The target is a DUF3135 domain-containing protein from Saccharospirillaceae.

Target sequence: MSVTTWDPTQKPNHPELTRVRGWTAQAWPSADALVQLSDDDRHTLQAWITLDWTLWEPVISQLTASELVHLMQLMTLAEGHIGGCDAGAKSTVIHAFRQHKAKFGAPDKELVRWIKANTQNRFLPYGPVL

Starting antibody Fv, numbered sequentially along each chain: VH: QVQLQQPGTDLVKPGASVKLSCKASGYTFTTYWIHWVKQRPGQGLEWIGNIKPKNGSTNQNEKFKNKATLTVDKSSSTAYMHLSSLTSEDSAVYYCAIDDWEGNYWGQGTTLTVSS VL: DIVMTQSQKFMSTSVGDRVSVTCKASQNVYFFLAWYQQKPGQSPKALIYSLDDRASGVPDRFTGSGSGTDFTLTISDVQSEDLTEYFCEQAYSKYPTFGGGTKLEIK

Predicted structure:
Amino acid sequence: MSVTTWDPTQKPNHPELTRVRGWTAQAWPSADALVQLSDDDRHTLQAWITLDWTLWEPVISQLTASELVHLMQLMTLAEGHIGGCDAGAKSTVIHAFRQHKAKFGAPDKELVRWIKANTQNRFLPYGPVL
Amino acid sequence: QVQLQQPGTDLVKPGASVKLSCKASGYTFTTYWIHWVKQRPGQGLEWIGNIKPKNGSTNQNEKFKNKATLTVDKSSSTAYMHLSSLTSEDSAVYYCAIDDWEGNYWGQGTTLTVSS
Amino acid sequence: DIVMTQSQKFMSTSVGDRVSVTCKASQNVYFFLAWYQQKPGQSPKALIYSLDDRASGVPDRFTGSGSGTDFTLTISDVQSEDLTEYFCEQAYSKYPTFGGGTKLEIK
């Protein structure tokens, strides 16, 4: 076990609620909307989108129905258009979908079709199928 | 309504090749991955691979990478699986399937018999 | 590959009983576990997705449970149409794998 020097500017290795709420305050209807992301946002997404579900759960559990929909949109597009964001079976979209279903009922069929049309990830949006 | 139409039977000789078809209707063909599944009597189900019709991307079980080739024809909304160098081990029912929000949709399966 | 094992190939039961079909994964598959029913001459029918979500139109007498590597399909109040074959399936790894199946038979 090694000891590293303190660096107070080091970013946390977990998603942060305030940052995620900032992203999910708006809809993400197409890849064109991704131009709104700053370079810092893109690097943060790259660092967070592949993190384990246990790190995402504290944030996702606090989101409203509309914030969960916006998160599913953003992460679907990020996986397809931002390098280093391929998440496979561990995609945050799946976790957000499960949270929405559990707390607020099943997401709209239109959202499901939109996700499937905008992803190459075979697991989206609802997890284990063929 | 979603339908996946497959021919009911095909009989072929060892060493030959066959191209199995799966014609889709009732949904936007380019949206969903199409899966292929093999079932031999008493041996359960084996996933062969899938294809995304929008761009032709595939994933395949390594067991089948030299046996099966997956393609699509978007103009006819049809997926194909080409099986090569047929042996008796290839005698099986072959299904195509898609996942949708409301559940799986499966073709009725093609029974392939490889017989001398 | 993740090996899915259904240790009982056949199980005997009676109409009205409660029966549990088990499935074991060779490694953790989290909640990426499904159950399929297949009647003779028919294609498979999905019963349970994502560990415990019933597919559309599936009666509530079918329940899925378990975690990690050990999974159970429970059928309460068994009906005559339930006396058929059941497969578990994992979709966690890069491609799905299926259990060998369990046939429910009349006692």
């Amino acid at each position: 076990m090694s000891v590293t020097t303190w660096d107070p500017t080091q970013k946390p290795n977990h998603p942060e609620l305030t940052r995620v709420r900032g992203w999910t305050a708006q809809a993400w209807p197409s890849a064109d909307a991704l131009v709104q992301l700053s370079d810092d946002d893109r690097h943060t997404l790259q660092a967070w989108i592949t993190l384990d579900w246990t790190l995402w759960e504290p944030v996702i559990s606090q989101l409203t129905a509309s914030e969960l929909v916006h998160l599913m949109q953003l992460m679907t597009l990020a996986e397809g258009h931002i390098g280093g964001c391929d998440a496979g079976a561990k995609s945050t979209v799946i976790h957000a979908f499960r949270q929405h279903k559990a707390k607020f009922g099943a997401p709209d069929k239109e959202l499901v079709r939109w996700i499937k049309a905008n992803t190459q990830n075979r697991f989206l949006p609802y997890g284990p199928v063929l | 309504q979603v339908q996946l139409q497959q021919p009911g039977t095909d009989l072929v000789k060892p060493g030959a090749s066959v191209k199995l078809s799966c014609k889709a209707s009732g949904y936007t063909f380019t949206t969903y991955w199409i899966h292929w599944v093999k079932q031999r009597p008493g041996q359960g189900l084996e996933w062969i691979g899938n294809i995304k019709p929008k761009n032709g991307s595939t994933n395949q079980n390594e067991k089948f990478k030299n046996k099966a080739t997956l393609t699509v024809d978007k103009s006819s909304s049809t997926a194909y699986m080409h099986l090569s160098s047929l042996t008796s081990e290839d005698s099986a029912v072959y299904y195509c399937a898609i996942d949708d929000w409301e559940g799986n949709y499966w073709g009725q399966g093609t029974t392939l018999t490889v017989s001398s | 590959d993740i090996v899915m094992t259904q240790s009982q190939k056949f199980m005997s039961t009676s109409v009205g009983d409660r029966v549990s079909v088990t499935c074991k994964a060779s490694q953790n598959v989290y909640f990426f576990l499904a159950w399929y029913q297949q009647k003779p001459g028919q294609s498979p029918k999905a019963l349970i997705y994502s560990l415990d979500d019933r597919a559309s139109g599936v009666p509530d007498r079918f329940t899925g449970s378990g975690s990690g590597t050990d999974f159970t399909l429970t059928i309460s109040d068994v009906q005559s149409e339930d006396l058929t074959e059941y497969f578990c399936e994992q979709a966690y790894s890069k491609y799905p794998t299926f259990g060998g199946g369990t046939k429910l038979e009349i006692k």

Nothing here has been measured: every structure and every effect on binding is a prediction.

## Mutant 1: CDR-H2 and CDR-L2

Heavy N55->F with light D53->W gives a better predicted binder, which becomes the baseline. The light chain trades a salt bridge to target K101 for a tryptophan lying against target F97, R98, K101 and Y126. Heavy F55 rests on target Q120 instead of hydrogen bonding to it, while heavy S57 and K54 gain bonds to target Q120 and the A117 backbone, respectively. Burying more surface probably helps, though neither swap can take sole credit.

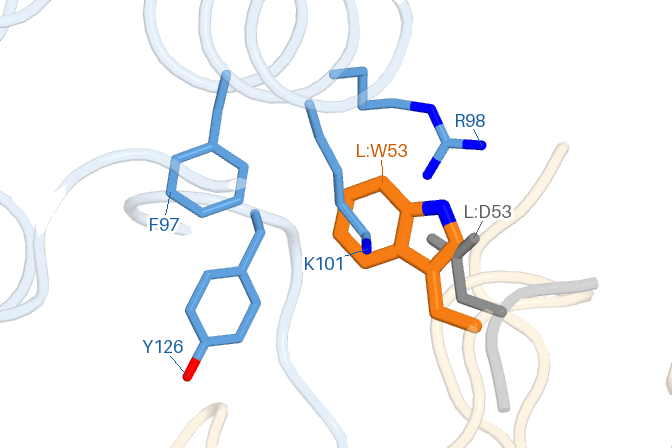
Light D53->W, with the old side chain in gray, the new one in orange and target F97, R98, K101 and Y126 in blue. These views use one predicted model apiece and draw its polar contacts as dashes; the discussion ignores those that don't recur across predictions.

## Mutant 2: CDR-L1 and CDR-L3

With light F32->D and K94->H, predicted affinity falls sharply. In the baseline, light F32 covers target A89, I94, F123, G127 and P128, and the light K94 backbone bonds to target R122. The mutant cannot be placed reliably, so a charge disrupting that greasy patch is only a plausible explanation.

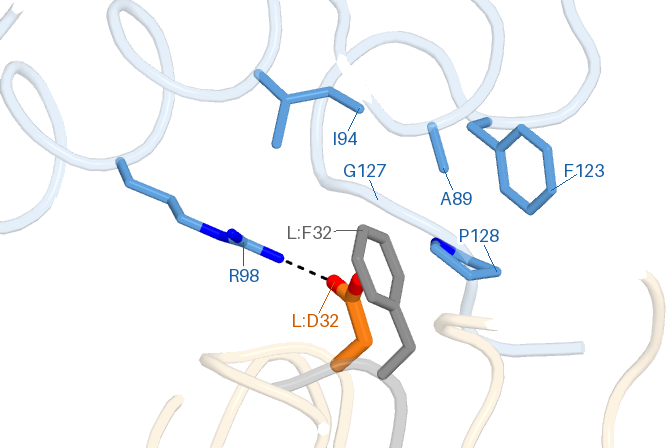
Light F32->D with target A89, I94, F123 and P128.

## Mutant 3: light 89

Light E89->Y leaves predicted affinity about level, and the baseline stands. The glutamate already touches target L130. Tyrosine adds target V129 and a hydrogen bond to the L130 backbone, but light P96 loses its own contact with that leucine, perhaps cancelling the gain.

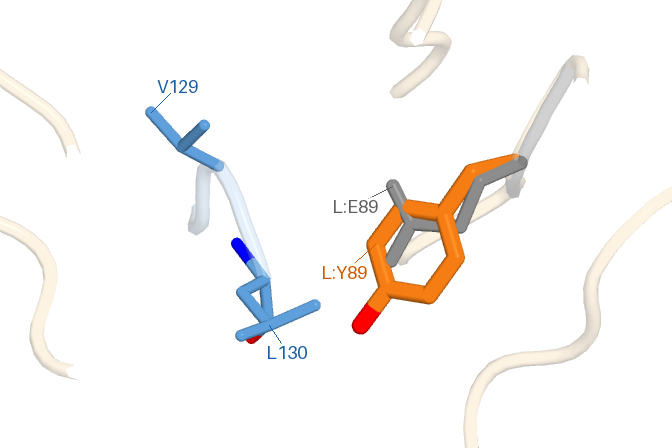
Light E89->Y beside target V129 and L130.

## Mutant 4: two light-chain tyrosines

Light Y49->W plus Y92->P comes out behind in the prediction. The framework tryptophan meets the same target residues, Y126 and V129, whereas the proline only grazes target A89, where tyrosine rested. Among other shifts, light S50 loses its bond to the target Y126 backbone and light F32 leaves target F123. Either swap could be unsettling its neighbours.

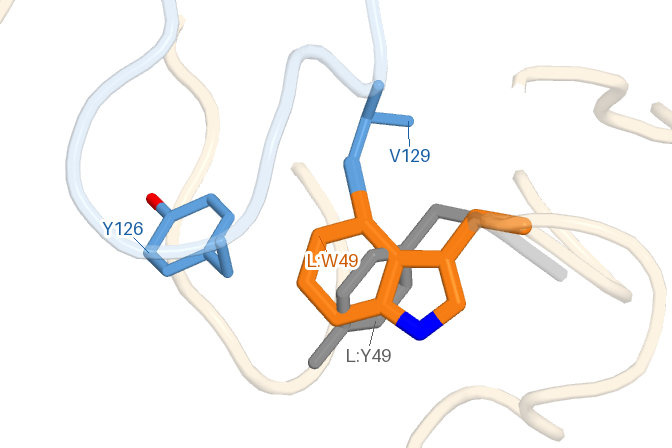
Light Y49->W beside target Y126 and V129.

## Mutant 5: a pair in CDR-H2

Heavy F55->Y and S57->T make no real difference to the prediction and are not kept. The ring stays on target Q120 and also reaches T119, while threonine preserves serine's hydrogen bond to target Q120. Both swaps retain the existing chemistry.

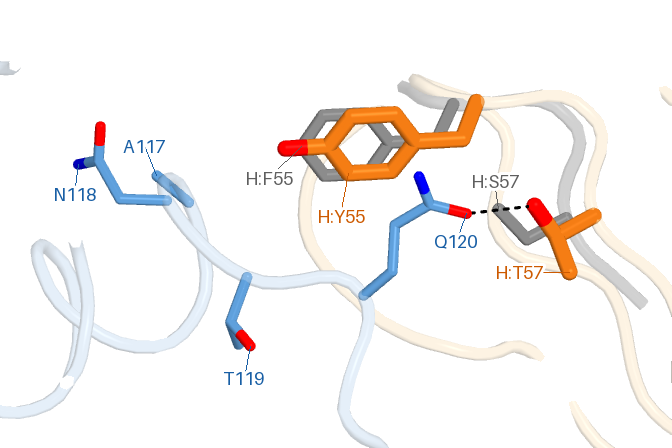
Heavy F55->Y and S57->T near target T119 and Q120.

## Mutant 6: heavy 57

On its own, heavy S57->T also ties in the prediction, so serine stays. Either hydroxyl bonds to target Q120, and the extra methyl group appears to add nothing.

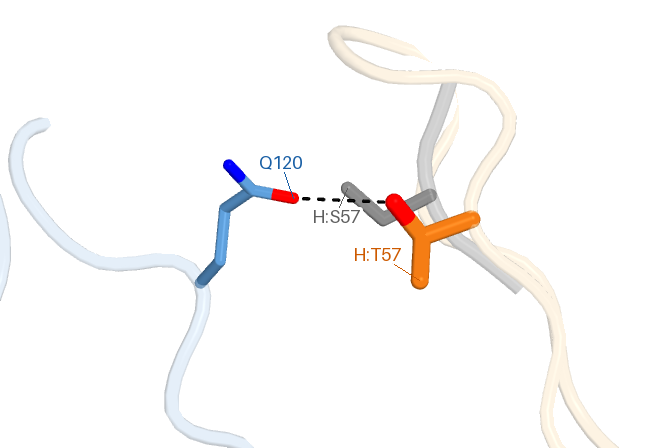
Heavy S57->T beside target Q120.

## Mutant 7: light 89 again

Light E89->I is predicted to bind about as well as the baseline and is set aside. Isoleucine touches target L130 just as glutamate does. With acidic, aromatic and aliphatic residues faring alike, this CDR-L3 position looks tolerant.

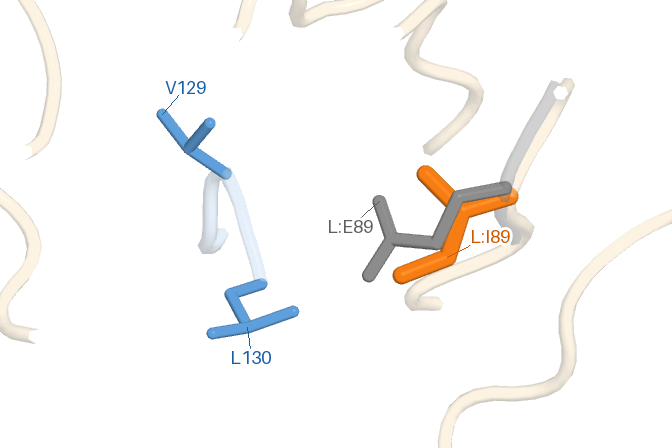
Light E89->I near target V129 and L130.

## Mutant 8: heavy 52

Heavy K52->Y is a far poorer predicted binder. This CDR-H2 lysine hydrogen bonds to the backbones of target K116 and T119. Tyrosine keeps the T119 bond and leans on target Q120, but the K116 bond goes, as does the one from heavy K54 to target A117. Lysine's flexible, charged tip can serve several carbonyls at once, a job tyrosine probably cannot match despite new contacts elsewhere.

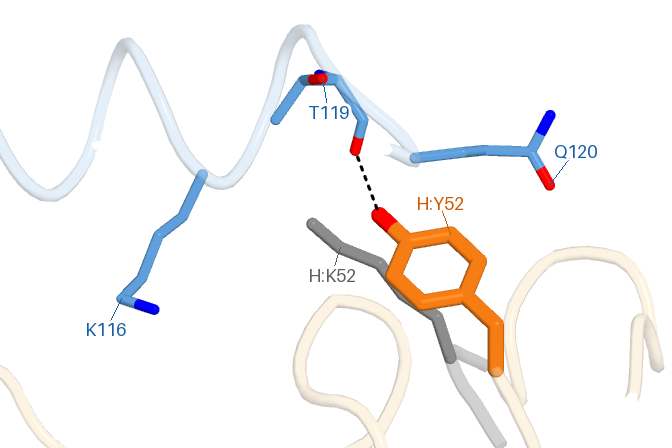
Heavy K52->Y with target K116, T119 and Q120.

## Mutant 9: heavy 99

Heavy D99->I is predicted to destabilize the complex. Both side chains sit against target V129 and L130, at the end of the target chain, but only the CDR-H3 aspartate hydrogen bonds to their backbone. Isoleucine likely leaves those polar groups without a partner. The bond from heavy S57 to target Q120 also disappears.

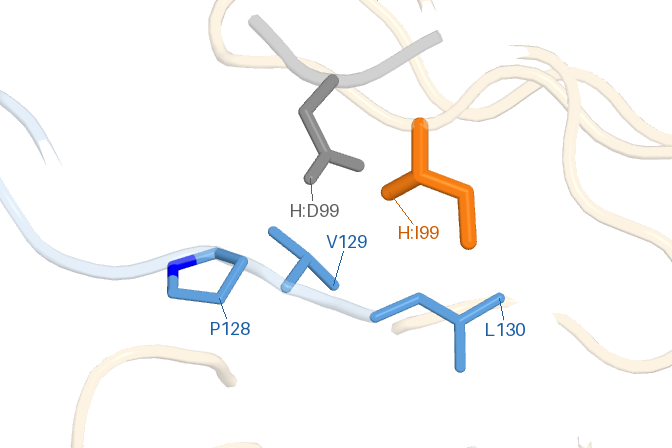
Heavy D99->I beside target P128, V129 and L130.

## Mutant 10: CDR-H3 and CDR-L2

Combining heavy D100->G with light W53->D lowers predicted affinity. Glycine makes a backbone hydrogen bond to target Y126, which the aspartate only brushed. Light D53 recovers its salt bridge to target K101 but gives up the tryptophan's broad packing. That loss is a likely cause, although glycine could also loosen its loop.

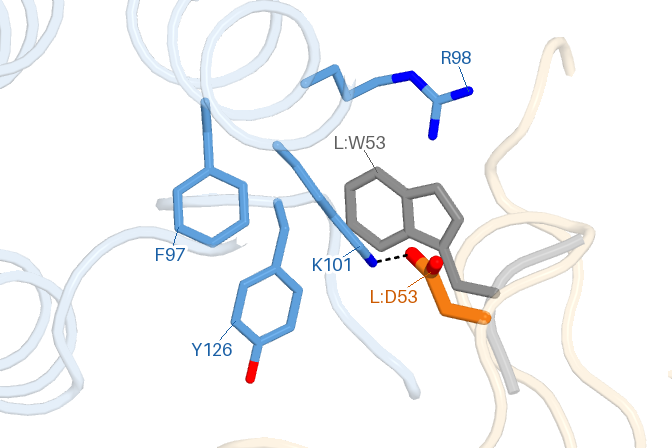
Light W53->D with target F97, R98, K101 and Y126.

## Mutant 11: both ends of CDR-H3

Heavy D99->T with N104->H makes a poorer predicted binder. Like isoleucine, threonine touches target V129 and L130 without bonding to their backbone. Heavy N104 was only skimming target V129, and histidine finds no lasting partner. The missing aspartate bonds are again the natural suspect, though the pair does not isolate them.

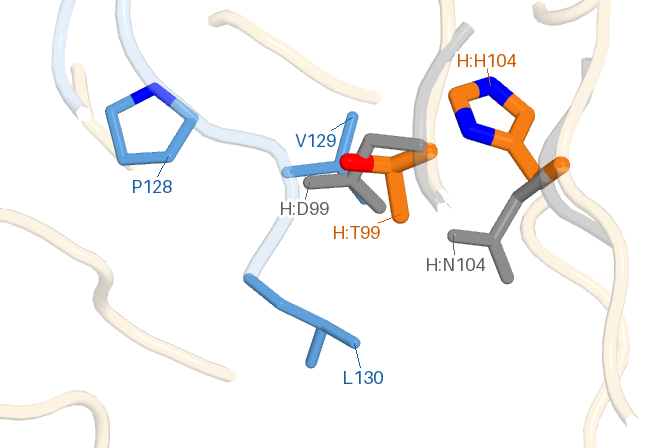
Heavy D99->T and N104->H near target P128, V129 and L130.

## Mutant 12: CDR-H2 and CDR-L3

Heavy F55->Y with light A91->P comes out about even in the prediction, leaving the baseline in place. Tyrosine again adds target T119. Proline extends alanine's contact with target P128 to V129 and L130, and its backbone bonds to target R122 as light K94 lets go of it. More contacts do not necessarily mean higher predicted affinity.

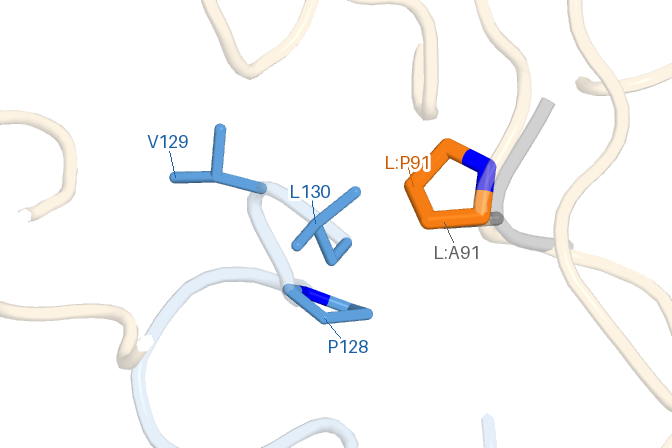
Light A91->P beside target P128, V129 and L130.

## Mutant 13: heavy 55

After heavy F55->E, predicted affinity falls. Glutamate still lies against target Q120, so the contacts alone do not explain the drop. Since phenylalanine and tyrosine fare similarly, a flat ring may simply cover this glutamine better than a charged group that prefers water.

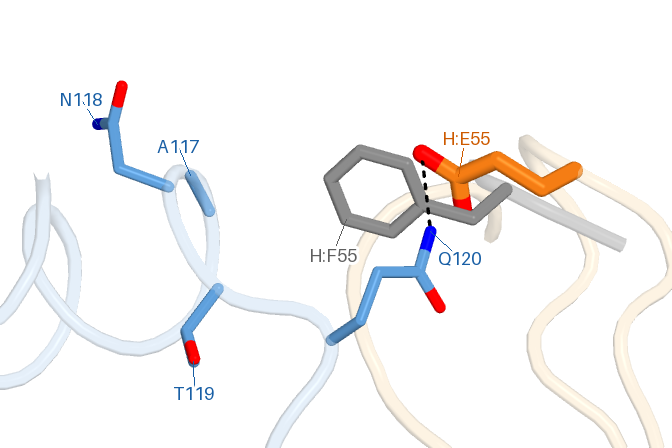
Heavy F55->E near target A117, N118, T119 and Q120.

## Mutant 14: heavy 101

Heavy W101->D comes out ahead in the prediction and becomes the baseline. The CDR-H3 tryptophan lay across target A106, K109, V112 and Y126, whereas aspartate forms a salt bridge with target R113. With target K109 and K116 also nearby, this patch seems to reward a negative charge more than bulk, even though light F32 slips off target I94.

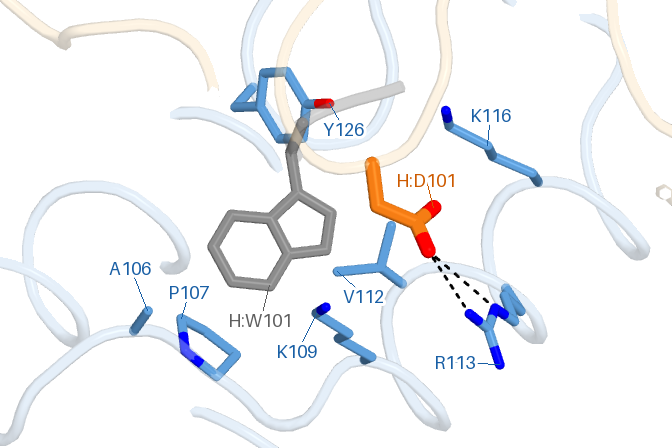
Heavy W101->D among target A106, K109, V112, R113, K116 and Y126.

## Mutant 15: two light-chain acids

Light W53->D plus K94->E lands far behind in the prediction. Aspartate again reduces broad packing to a salt bridge with target K101, while glutamate keeps lysine's backbone bond to target R122. Elsewhere, heavy D99 loses its bond to target V129 and light F32 leaves target P128. Lost packing probably contributes, but the contacts do not reveal what the charge reversal costs.

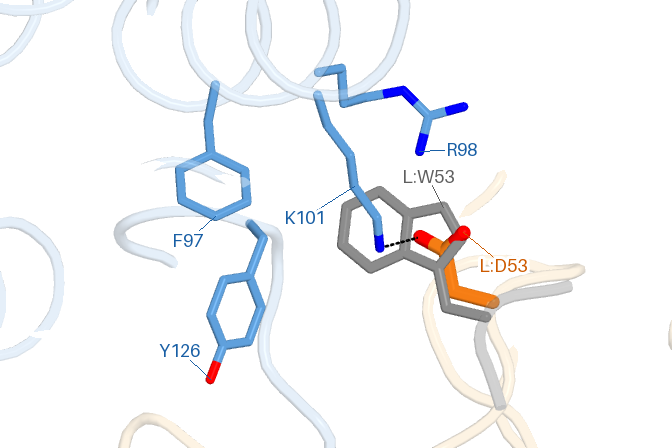
Light W53->D facing target F97, R98, K101 and Y126.

## Mutant 16: light 30 and 96

Light Y30->R and P96->V are together predicted to stabilize the complex, and both enter the baseline. In CDR-L1, tyrosine had no consistent partner, but arginine reaches the target A89 backbone with a hydrogen bond. In CDR-L3, valine keeps proline's contact with target L130. Light F32 returns to target I94, although backbone bonds from heavy D100 and light K94 are lost. The gain could come from the new bond, a better fit around the leucine, or both.

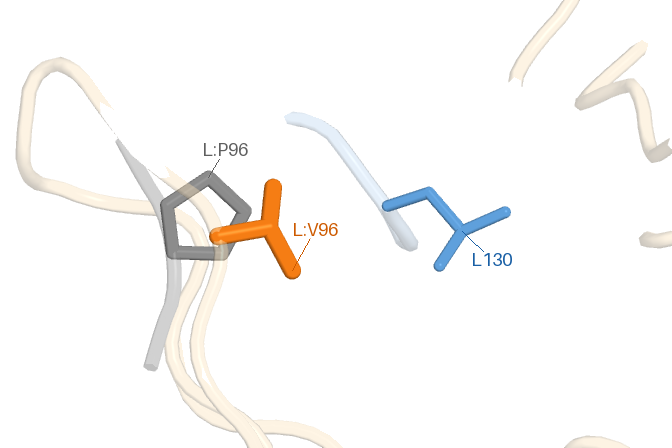
Light P96->V beside target L130.

## Mutant 17: two tryptophans

With heavy W33->F and light W53->D, predicted affinity drops and the baseline holds. The smaller CDR-H1 ring still meets target Q120 and R122, while light D53 once more exchanges packing for the salt bridge to target K101. Every mutant restoring this aspartate falls behind, which suggests that light W53 matters, though it never changes alone.

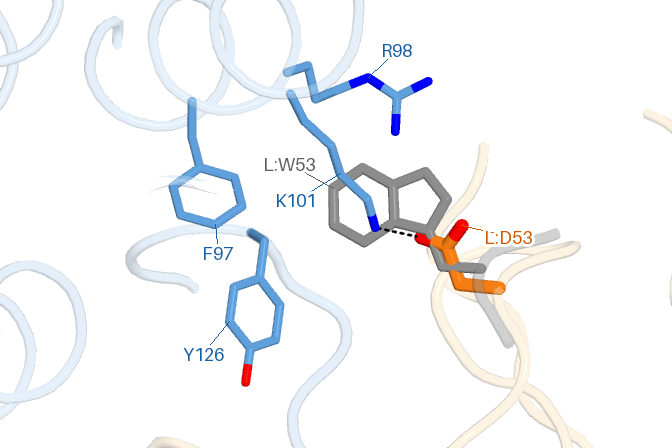
Light W53->D alongside target F97, R98, K101 and Y126.

## What this target wants

The best design is mutant 16, a far better predicted binder than the start. It carries heavy N55->F and W101->D, plus light Y30->R, D53->W and P96->V.

Final design: VH: QVQLQQPGTDLVKPGASVKLSCKASGYTFTTYWIHWVKQRPGQGLEWIGNIKPKFGSTNQNEKFKNKATLTVDKSSSTAYMHLSSLTSEDSAVYYCAIDDDEGNYWGQGTTLTVSS VL: DIVMTQSQKFMSTSVGDRVSVTCKASQNVRFFLAWYQQKPGQSPKALIYSLDWRASGVPDRFTGSGSGTDFTLTISDVQSEDLTEYFCEQAYSKYVTFGGGTKLEIK

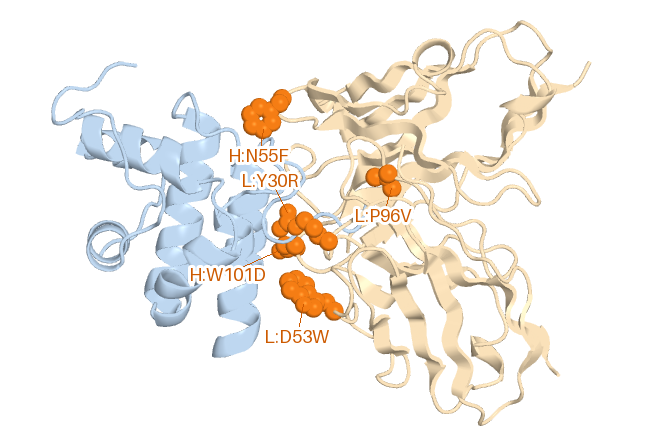
The final complex, with the target in pale blue, the binder in pale orange and side chains that differ from the start as orange spheres.

On the heavy chain, the predictions favor well-placed polar groups: lysine at 52 for the backbone of target K116 and T119, aspartate at 99 for the backbone of target V129 and L130, and aspartate at 101 for target R113, next to the existing salt bridge from heavy E102 to target K109. An aromatic ring at heavy 55 suits target Q120.

On the light chain, they favor large rings, with F32 over target A89, I94 and F123, and W53 over target F97, R98, K101 and Y126. Light R30 at the target A89 backbone and light V96 at target L130 complete the set. All of these light-chain preferences rest on paired swaps.

Light 89 tolerates varied side chains, and heavy 57 accepts serine or threonine. The predictions argue against tyrosine at heavy 52, giving up the hydrogen bonds at heavy 99, and replacing rings with acids at heavy 55 or, less certainly, light 32 and 53. The one ring-to-acid swap they favor is at heavy 101, facing the target's basic helix.